Mutating an antibody Fv against an IclR-ED domain protein

The target was an IclR-ED domain-containing protein from Candidatus Aerophobetes bacterium Ae_b3b, possibly represented here by a single domain. Its site was a hydrophobic patch of strands and helix, bordered by loops bearing charged residues. All structures and binding effects described here came from computation, not from measurement.

Target sequence: MQKLMEKSKETVELAILDDKEIVYIDKHESYESIRLVAHIGSRYSTLHPTAVGKVFLAYMSEEDFEYIIRERGLKQFTQNTITDAEKLKEELKEIRANGYAFDDQEVRLGVRRIAAPIFDHSKKIAGVIGIAGPTFRMRRGRKEELGRIVKQAAGEISNELGWDRSKNKT

Starting heavy and light variable domains: VH: EVQLQQSGPELVKPGASVKISCKTSGYPLTGKGYYWVKQSLGKSLEWIGGNNQLSGEITYKQFFKGKATLTVDKSSSTAYMELRSLTSEDSAVYYCARPNIFYIYGLQFWGQGTSVTVSS VL: DIVMTQSQKFMSTSVGDRVSVTCKSSQNVRYKLAWYQQKPGQSPKALIYSASNRFSGVPDHFTGSGSGTDFTLTISNVQSADLAEYFCQQGYSEPWTFGGGTKLEIK

Predicted complex (target, then binder):
């Protein structure tokens, strides 16, 4: 996590999905004077607007996905929040293809997030690693750069859990 | 590979104290998620306490409050359990154990155990 | 404290058999249940997390099932290497608690 914070200069967050809620399990805060602050142990039931939540939605079963959509809806937080289930499914497909998710001010204006999945030995999602920061540092033109950096960090952790990249599905 | 190495066996007299160490290698440096388990000969496993994987707060099972003191040195990846005022009922094997960092409700990694024998 | 009960302390079986070790919690622990194997003179070895998921390196003839209060560890096609004591553990609420154990023996 320290290396990712040093490369991105943004707060790094590590999360799991527990009882269909996001639980942050570790963090490494940015040393910048203006930064995002994460609270370890915080639980969030809202998944669809955050990069972390979208990664979990992209890799959960269709049954669990439909349950969450039916029970929780797609509440709007900003003008950028995805509130249409079909549009969300399209973004989840892109996330699976690219290996990272991007949250362009979908929860709070002025905040961007990028997150990538961590896989275990059974090729199941074990958790999500991501970065979060203000738009003036996480500029839109940096999406692919930061996405690659976060995806690489996620891949390194996945390898430590016994995930074999050479067997990736197309 | 994650390995938890505990300090060696202890043979002590009633009323003494012992301090058991548990050093971790191959585990991310978090300073959290060190749990301790007691097993008396021929008996089940009994959770003593630990520093919570999320909060880092040290908690004890009620019976072990005042008996055990748990500390962690994050920089050396070493946890300690001190047992005080030992009696024959404290004779047991003591394990340190740590969860998987992504599955925090179970104990994937276990030390080899430290046998503590309180002489009669 | 949540009490974990393994009603069978001893089970006798033969190589090739299918056995089921049961565990009941005094309260709903959802899926936050783990199973451990302990051979004589050894540390516990983690088998199952979240009631049904195998840890890395655990043979697939170990199967966990159940949720809430009733849980089962099934060992299909028992092998001599499976002779051990088996414990359940809940991780829903601290203090975490273990079952009393079930010793699996071969006739």
């Amino acid at each position: 996590m320290q290396k990712l914070m040093e490369k991105s200069k943004e707060t790094v967050e590590l999360a799991i999905l527990d009882d269909k809620e996001i639980v942050y399990i570790d963090k490494h805060e940015s040393y910048e004077s203006i930064r995002l602050v994460a609270h370890i142990g915080s639980r969030y039931s809202t998944l669809h607007p955050t990069a972390v939540g979208k990664v979990f939605l992209a890799y959960m079963s269709e049954e669990d996905f439909e349950y969450i959509i039916r029970e929780r809806g797609l509440k709007q937080f900003t003008q950028n929040t995805i509130t249409d289930a079909e549009k969300l499914k399209e973004e989840l497909k892109e996330i699976r293809a690219n290996g990272y998710a991007f949250d362009d001010q979908e929860v709070r204006l002025g905040v961007r997030r990028i997150a990538a999945p961590i896989f275990d030995h059974s090729k199941k999602i074990a958790g999500v690693i991501g970065i979060a920061g203000p738009t003036f540092r996480m500029r839109r033109g940096r999406k692919e750069e930061l996405g690659r950096i976060v995806k690489q960090a996620a891949g390194e952790i996945s390898n430590e859990l016994g995930w074999d990249r050479s067997k990736n599905k197309t | 590979e994650v390995q938890l190495q505990q300090s060696g066996p202890e043979l002590v007299k009633p009323g003494a104290s012992v301090k058991i160490s548990c050093k971790t290698s191959g585990y991310p440096l978090t300073g959290k998620g060190y749990y301790w388990v007691k097993q008396s000969l021929g008996k089940s496993l009994e959770w003593i306490g630990g520093n919570n994987q999320l909060s880092g707060e040290i908690t004890y099972k009620q019976f072990f409050k005042g008996k055990a003191t748990l500390t962690v040195d994050k920089s050396s990846s070493t946890a300690y359990m001190e047992l005080r005022s030992l009696t024959s009922e404290d004779s047991a094997v003591y394990y340190c154990a740590r969860p998987n960092i992504f599955y925090i409700y179970g104990l994937q990694f276990w030390g080899q155990g430290t046998s503590v024998t309180v002489s009669s | 404290d949540i009490v974990m009960t393994q009603s069978q302390k001893f089970m006798s079986t033969s190589v090739g058999d299918r056995v089921s070790v049961t565990c009941k919690s005094s309260q709903n622990v959802r899926y936050k249940l783990a199973w451990y194997q302990q051979k004589p003179g050894q540390s516990p070895k983690a088998l199952i997390y979240s009631a049904s998921n195998r840890f890395s390196g655990v043979p697939d003839h170990f199967t966990g099932s159940g949720s809430g209060t009733d849980f089962t560890l099934t060992i299909s096609n028992v092998q001599s290497a499976d002779l051990a004591e088996y414990f359940c553990q809940q991780g829903y609420s601290e203090p975490w608690t273990f079952g009393g154990g079930t010793k699996l023996e071969i006739k």

Numbering runs sequentially along each chain and follows no antibody scheme. Antibody residues are marked heavy or light.

In the starting model, heavy Phe102 of CDR-H3 lay against target Leu14, Ile16, Ile25, Ile118, Ala126, Gly127, Ile157 and Leu161. Heavy Ile104 and Leu54 added nonpolar contacts, heavy Tyr105 and light Arg30 and Lys32 met the acidic pair of target Asp18 and Asp19, and light Ser56 reached target His121. Each variant was built on the best design so far, the current lead, and compared with it.

The first variant carried light Phe55Tyr in CDR-L2, and computed binding went up. Both rings only grazed target His121, so the contacts did not explain the benefit of the added hydroxyl. This variant became the current lead.

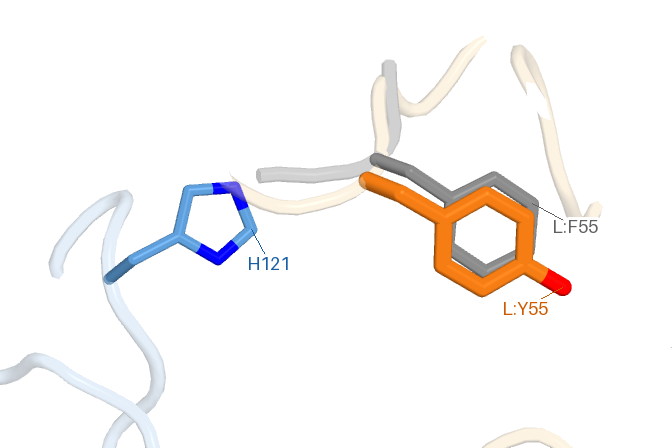
Light Phe55Tyr beside target His121, with the old side chain gray, the new one orange and target residues blue. In every panel, a dashed line is a polar contact in that particular model; the discussion ignores those that don't recur across predictions.

Heavy Gln53Pro and Ser55Asn in CDR-H2, combined with light Glu94Tyr in CDR-L3, underperformed badly in silico. None of these positions held a steady target contact before or after. Elsewhere, heavy Phe102 lost target Ile25, heavy Ile104 lost target Ile16, and heavy Tyr103 lost a hydrogen bond to target Asp120. This suggested an indirect disturbance of CDR-H3, and the set was dropped.

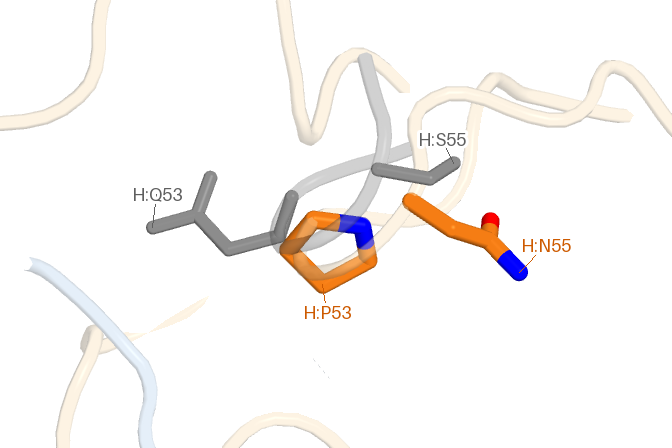
Heavy Gln53Pro and Ser55Asn, with no target residue near enough to draw.

With heavy Asn100Val in CDR-H3, computed binding stayed about level. The asparagine had brushed target Leu161, whereas valine made no steady contact. Heavy Leu29, Lys32 and Tyr103 gained contacts with target Glu160, Asp26 and Asp120, respectively, but these brought no net advantage, and the mutation was not kept.

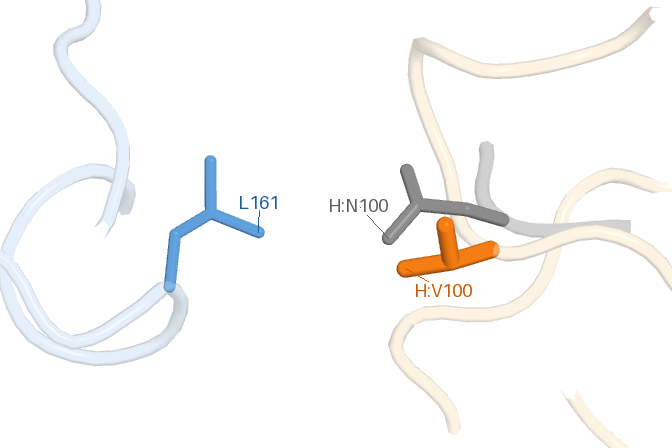
Heavy Asn100Val near target Leu161.

The next variant joined heavy Tyr103Leu to light Tyr55Leu and Ser56Asp, and computed binding went down. Heavy Tyr103 had hydrogen-bonded to target Asp120 and rested on target Ala126, and leucine did neither. The light positions kept their contacts with target His121, including a backbone hydrogen bond at position 56. The lost tyrosine contacts were a plausible cause, though not an isolated one. All three mutations were discarded.

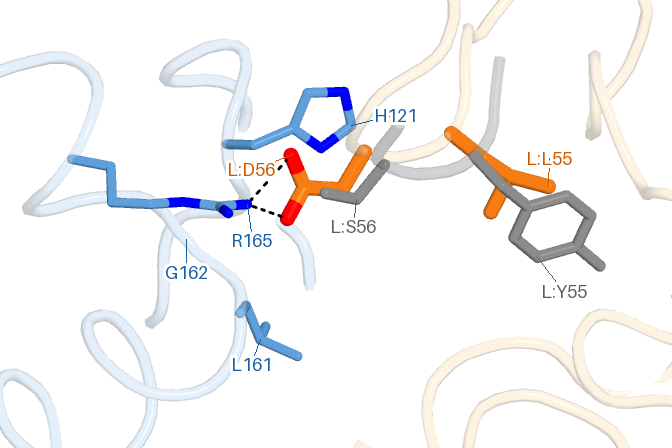
Light Ser56Asp and Tyr55Leu with target His121, Leu161, Gly162 and Arg165.

Heavy Phe102Met underperformed the current lead in silico. Methionine still touched target Leu14, Ile25, Ala126, Gly127 and Leu161, but no longer Ile16, Ile118 or Ile157. A slender, flexible side chain apparently covered this patch less fully than a broad ring, so phenylalanine stayed.

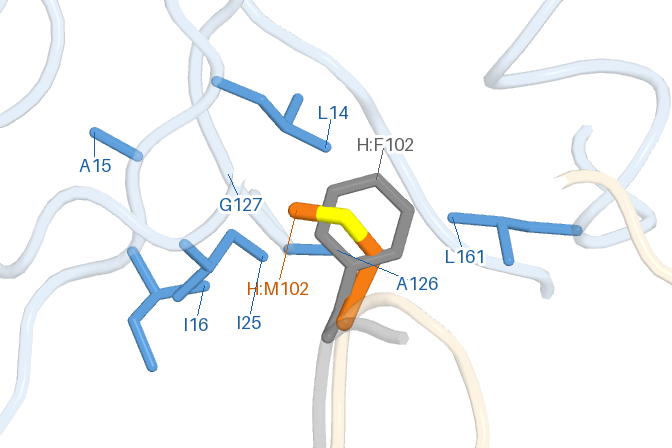
Heavy Phe102Met among target Leu14, Ala15, Ile16, Ile25, Ala126, Gly127 and Leu161.

Computed binding went down with heavy Tyr103Gly. Removing the side chain erased the contacts with target Asp120 and Ala126, and light Ser56 also lost its backbone hydrogen bond to target His121. As a single mutation, this showed that the tyrosine mattered in the model, perhaps partly by steadying the neighboring interface. It was retained.

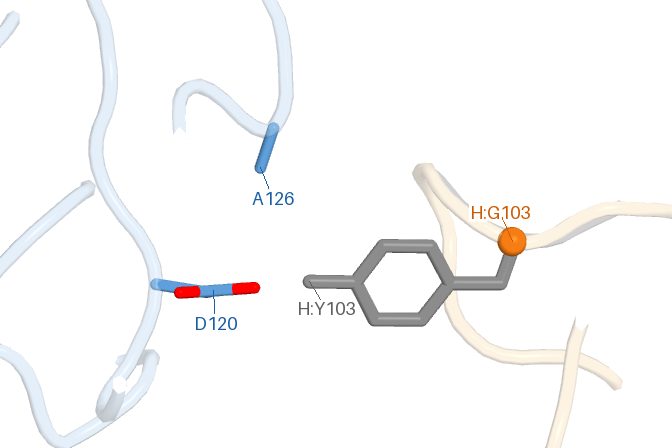
Heavy Tyr103Gly with target Asp120 and Ala126.

For heavy Phe102Ile, computed binding went down sharply. Of the ring's partners, isoleucine kept only target Leu14, Ala126 and Leu161, and the salt bridge from light Lys32 to target Asp19 also disappeared. Isoleucine is strongly hydrophobic, but it is shorter and branches next to the backbone, which probably suited the patch poorly. The current lead was unchanged.

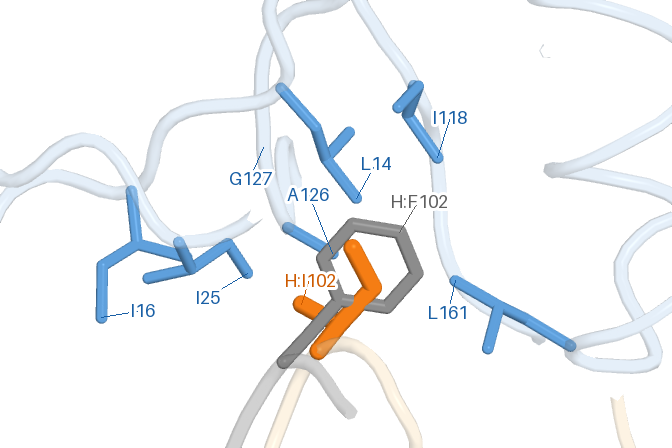
Heavy Phe102Ile among target Leu14, Ile16, Ile25, Ile118, Ala126, Gly127 and Leu161.

A variant combining heavy Gly33Ala, heavy Tyr105His and light Glu94Tyr outperformed the current lead in silico. At heavy 105 in CDR-H3, histidine preserved the hydrogen bond and packing against target Asp18, as a polar ring able to donate to a carboxylate can. The other two positions had no steady target contact in either form. In CDR-H1, however, heavy Leu29 now lay against target Glu160 and Leu161, and heavy Lys32 formed a salt bridge with target Asp26. The adjacent alanine may have helped position that loop, but no mutation could be credited alone. All three were carried forward.

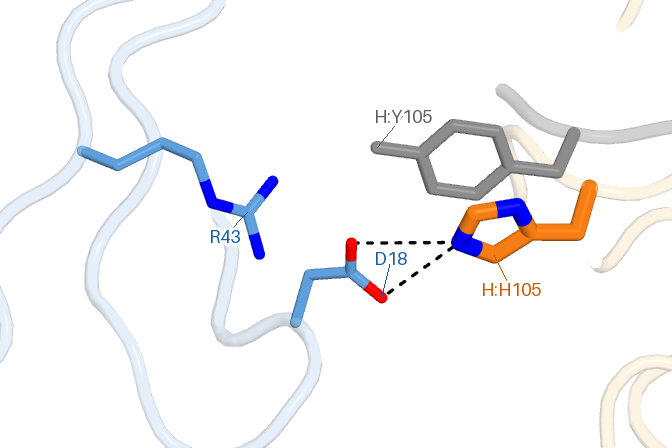
Heavy Tyr105His with target Asp18 and Arg43.

Heavy Lys32Gly, light Lys32Asn and light Tyr49Phe together sent computed binding far down. The heavy lysine's salt bridge to target Asp26 vanished, as did those from the light lysine to target Asp18 and Asp19. At light 49, a framework position, removing the hydroxyl reduced a hydrogen bond with target Asp120 to a glancing touch. Heavy Leu29 traded target Glu160 and Leu161 for Asp26, and heavy Ile101 lost target Leu14. Stripping partners from the acidic border probably drove the decline, although the individual costs were unresolved. The set was rejected.

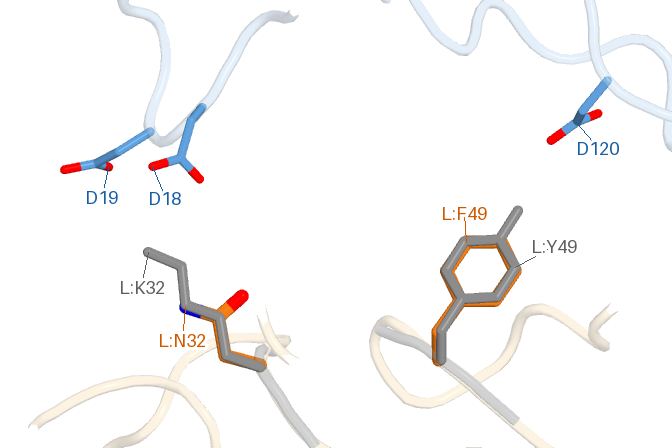
Light Lys32Asn and Tyr49Phe with target Asp18, Asp19 and Asp120.

Heavy Tyr27Lys with light Asn53Tyr and Arg54Gln performed about as well as the current lead in silico. Heavy Tyr27 in CDR-H1 had touched target Glu160 and hydrogen-bonded to the backbone of Glu160 and Leu161, while lysine made no steady contact. In CDR-L2, light 53 exchanged a hydrogen bond with target Lys124 for packing, and light 54 kept its backbone hydrogen bond to target His121. Either these changes mattered little or they offset one another. None was adopted.

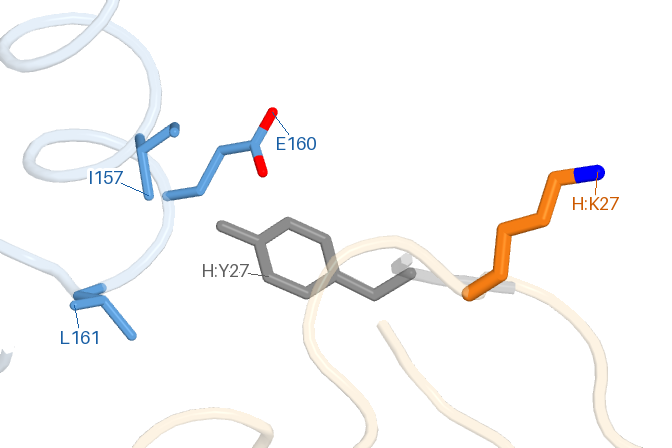
Heavy Tyr27Lys near target Ile157, Glu160 and Leu161.

Heavy Leu29Asn made computed binding go down. Leucine had rested on target Glu160 and Leu161, and the polar asparagine held neither. This helical edge of the site seemed to prefer a nonpolar partner, and leucine remained.

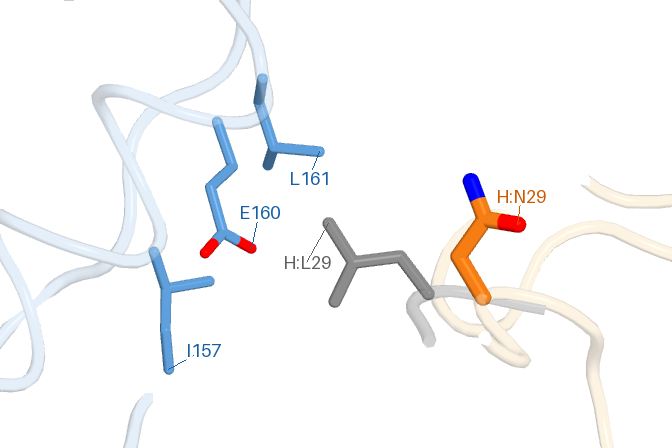
Heavy Leu29Asn near target Ile157, Glu160 and Leu161.

Heavy Gln53Pro, now tested alone, outperformed the current lead in silico. Neither residue contacted the target steadily, so the contacts offered no explanation. Proline restricts the backbone and might have steadied CDR-H2, where neighboring heavy Leu54 met the target. This variant became the current lead, showing that a mutation from an unfavorable combination could be useful in another setting.

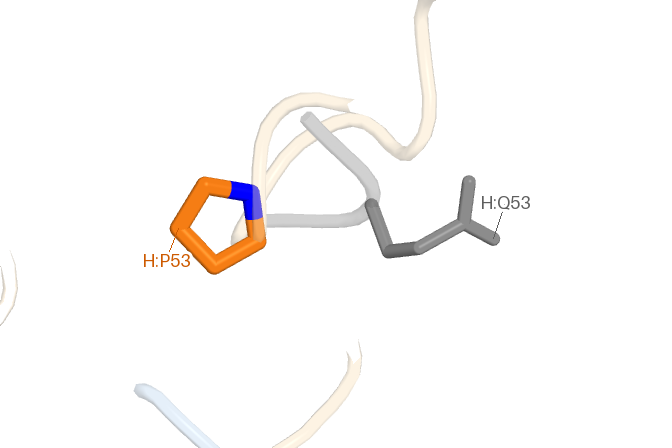
Heavy Gln53Pro, with no target residue within drawing distance.

Adding heavy Ser55Asn left computed binding essentially unchanged. Neither side chain had a steady target contact, and serine was kept. This variant contained all three mutations that had earlier fared so badly together, now alongside heavy Ala33 and His105, so their predicted effect appeared to depend on the surrounding sequence.

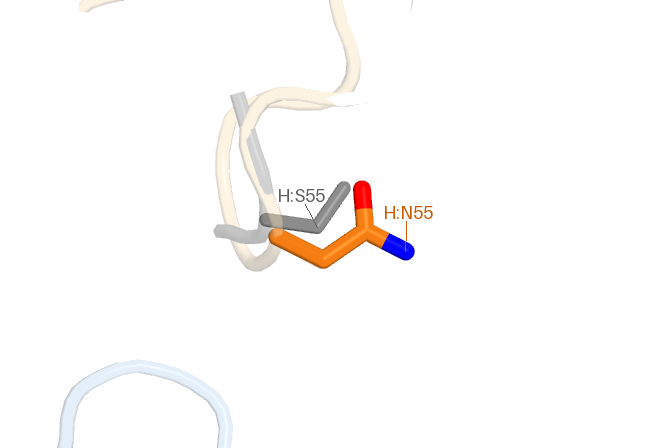
Heavy Ser55Asn, with no target residue close enough to show.

The combination of heavy Tyr103Lys, light Arg30Lys and light Tyr55Ser underperformed in silico. Despite its positive charge, lysine at heavy 103 only skimmed target Asp120, Ile125 and Ala126, losing the tyrosine's hydrogen bond. Lysine at light 30 in CDR-L1 kept the salt bridge to target Asp19 but not the arginine's packing. Light 55 stayed in marginal contact with target His121. The result fitted the earlier losses at heavy 103, though the other mutations could have contributed, and none was kept.

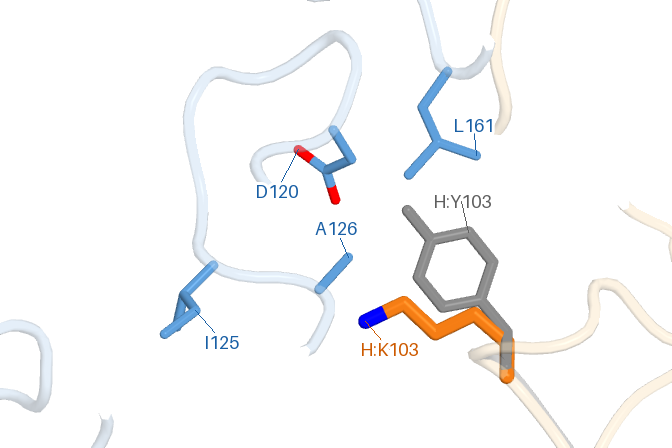
Heavy Tyr103Lys with target Asp120, Ile125, Ala126 and Leu161.

Computed binding went down when heavy Phe102Leu was introduced. Leucine reached only target Leu14, Ile16 and Ala126. The hydrogen bonds from heavy Tyr103 to target Asp120 and from light Ser56 to target His121 were lost too, along with the packing of light Arg30 on target Asp19. As with methionine and isoleucine, hydrophobicity seemed insufficient without the ring's size and shape. Phenylalanine stayed in place.

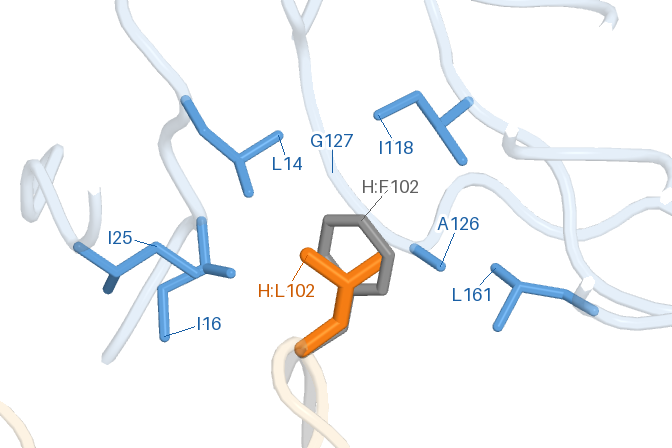
Heavy Phe102Leu among target Leu14, Ile16, Ile25, Ile118, Ala126, Gly127 and Leu161.

A variant bearing heavy Tyr27Phe, Leu29Phe and Phe102Tyr underperformed by a wide margin in silico. The antibody could not be placed on the target with confidence, so no new contacts could be read. In this model of the current lead, heavy Tyr27 had no steady contact, while heavy Leu29 and Phe102 held their usual partners. A hydroxyl in the nonpolar patch or extra bulk against the helix might have been responsible, but neither was tested alone. The variant was set aside.

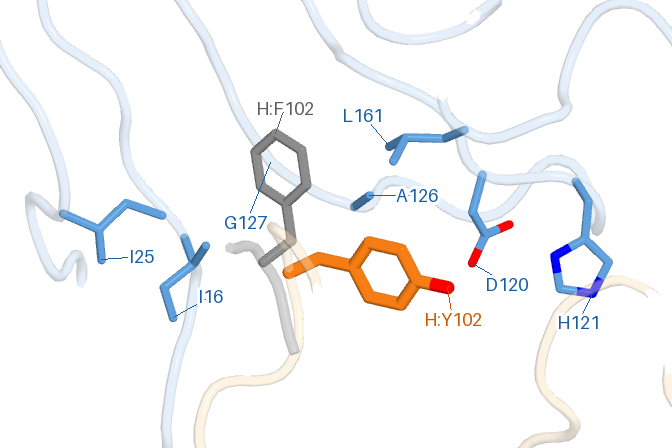
Heavy Phe102Tyr with target Ile16, Ile25, Asp120, His121, Ala126, Gly127 and Leu161.

With heavy Tyr103Trp, computed binding went down. Tryptophan lay against target Asp120 but lost the hydrogen bond to it and the contact with target Ala126. Every replacement tried here had given up that bond, suggesting that the placement of the tyrosine hydroxyl counted for more than aromatic bulk. The mutation was not retained.

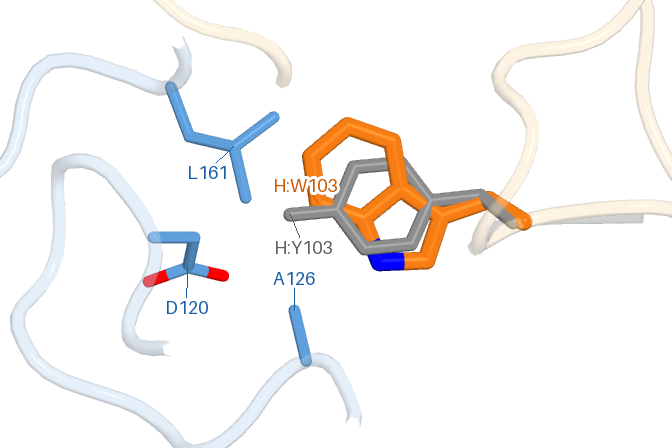
Heavy Tyr103Trp with target Asp120, Ala126 and Leu161.

The best design overall carried heavy Gly33Ala, Gln53Pro and Tyr105His with light Phe55Tyr and Glu94Tyr. It far outperformed the starting antibody in silico, and its interface was predicted with confidence.

Final sequences: VH: EVQLQQSGPELVKPGASVKISCKTSGYPLTGKAYYWVKQSLGKSLEWIGGNNPLSGEITYKQFFKGKATLTVDKSSSTAYMELRSLTSEDSAVYYCARPNIFYIHGLQFWGQGTSVTVSS VL: DIVMTQSQKFMSTSVGDRVSVTCKSSQNVRYKLAWYQQKPGQSPKALIYSASNRYSGVPDHFTGSGSGTDFTLTISNVQSADLAEYFCQQGYSYPWTFGGGTKLEIK

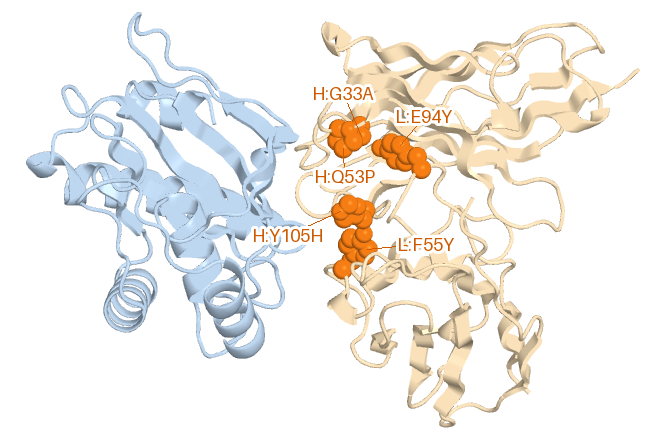
The final complex, with the target pale blue, the antibody pale orange and side chains that differ from the start as orange spheres.

The predictions favored an interface centered on phenylalanine at heavy 102, flanked by nonpolar heavy Ile101, Ile104 and Leu54 on the target's strands and adjoining loop, with heavy Leu29 against target Glu160 and Leu161. Around this core, they favored hydrogen-bond donors and positive charges facing the aspartates: heavy Tyr103 and light Tyr49 for target Asp120, histidine or tyrosine at heavy 105 for Asp18, light Lys32 for Asp18 and Asp19, and light Arg30 for Asp19. CDR-L2 held target His121 largely through backbone hydrogen bonds, which survived the side-chain changes tried at light 54 and 56.

The predictions argued against aliphatic side chains at heavy 102, replacing the tyrosine at heavy 103, asparagine at heavy 29, and removing several partners of the acidic border at once. They favored keeping the central contacts intact while adjusting peripheral positions, as with proline at heavy 53 and tyrosine at light 55.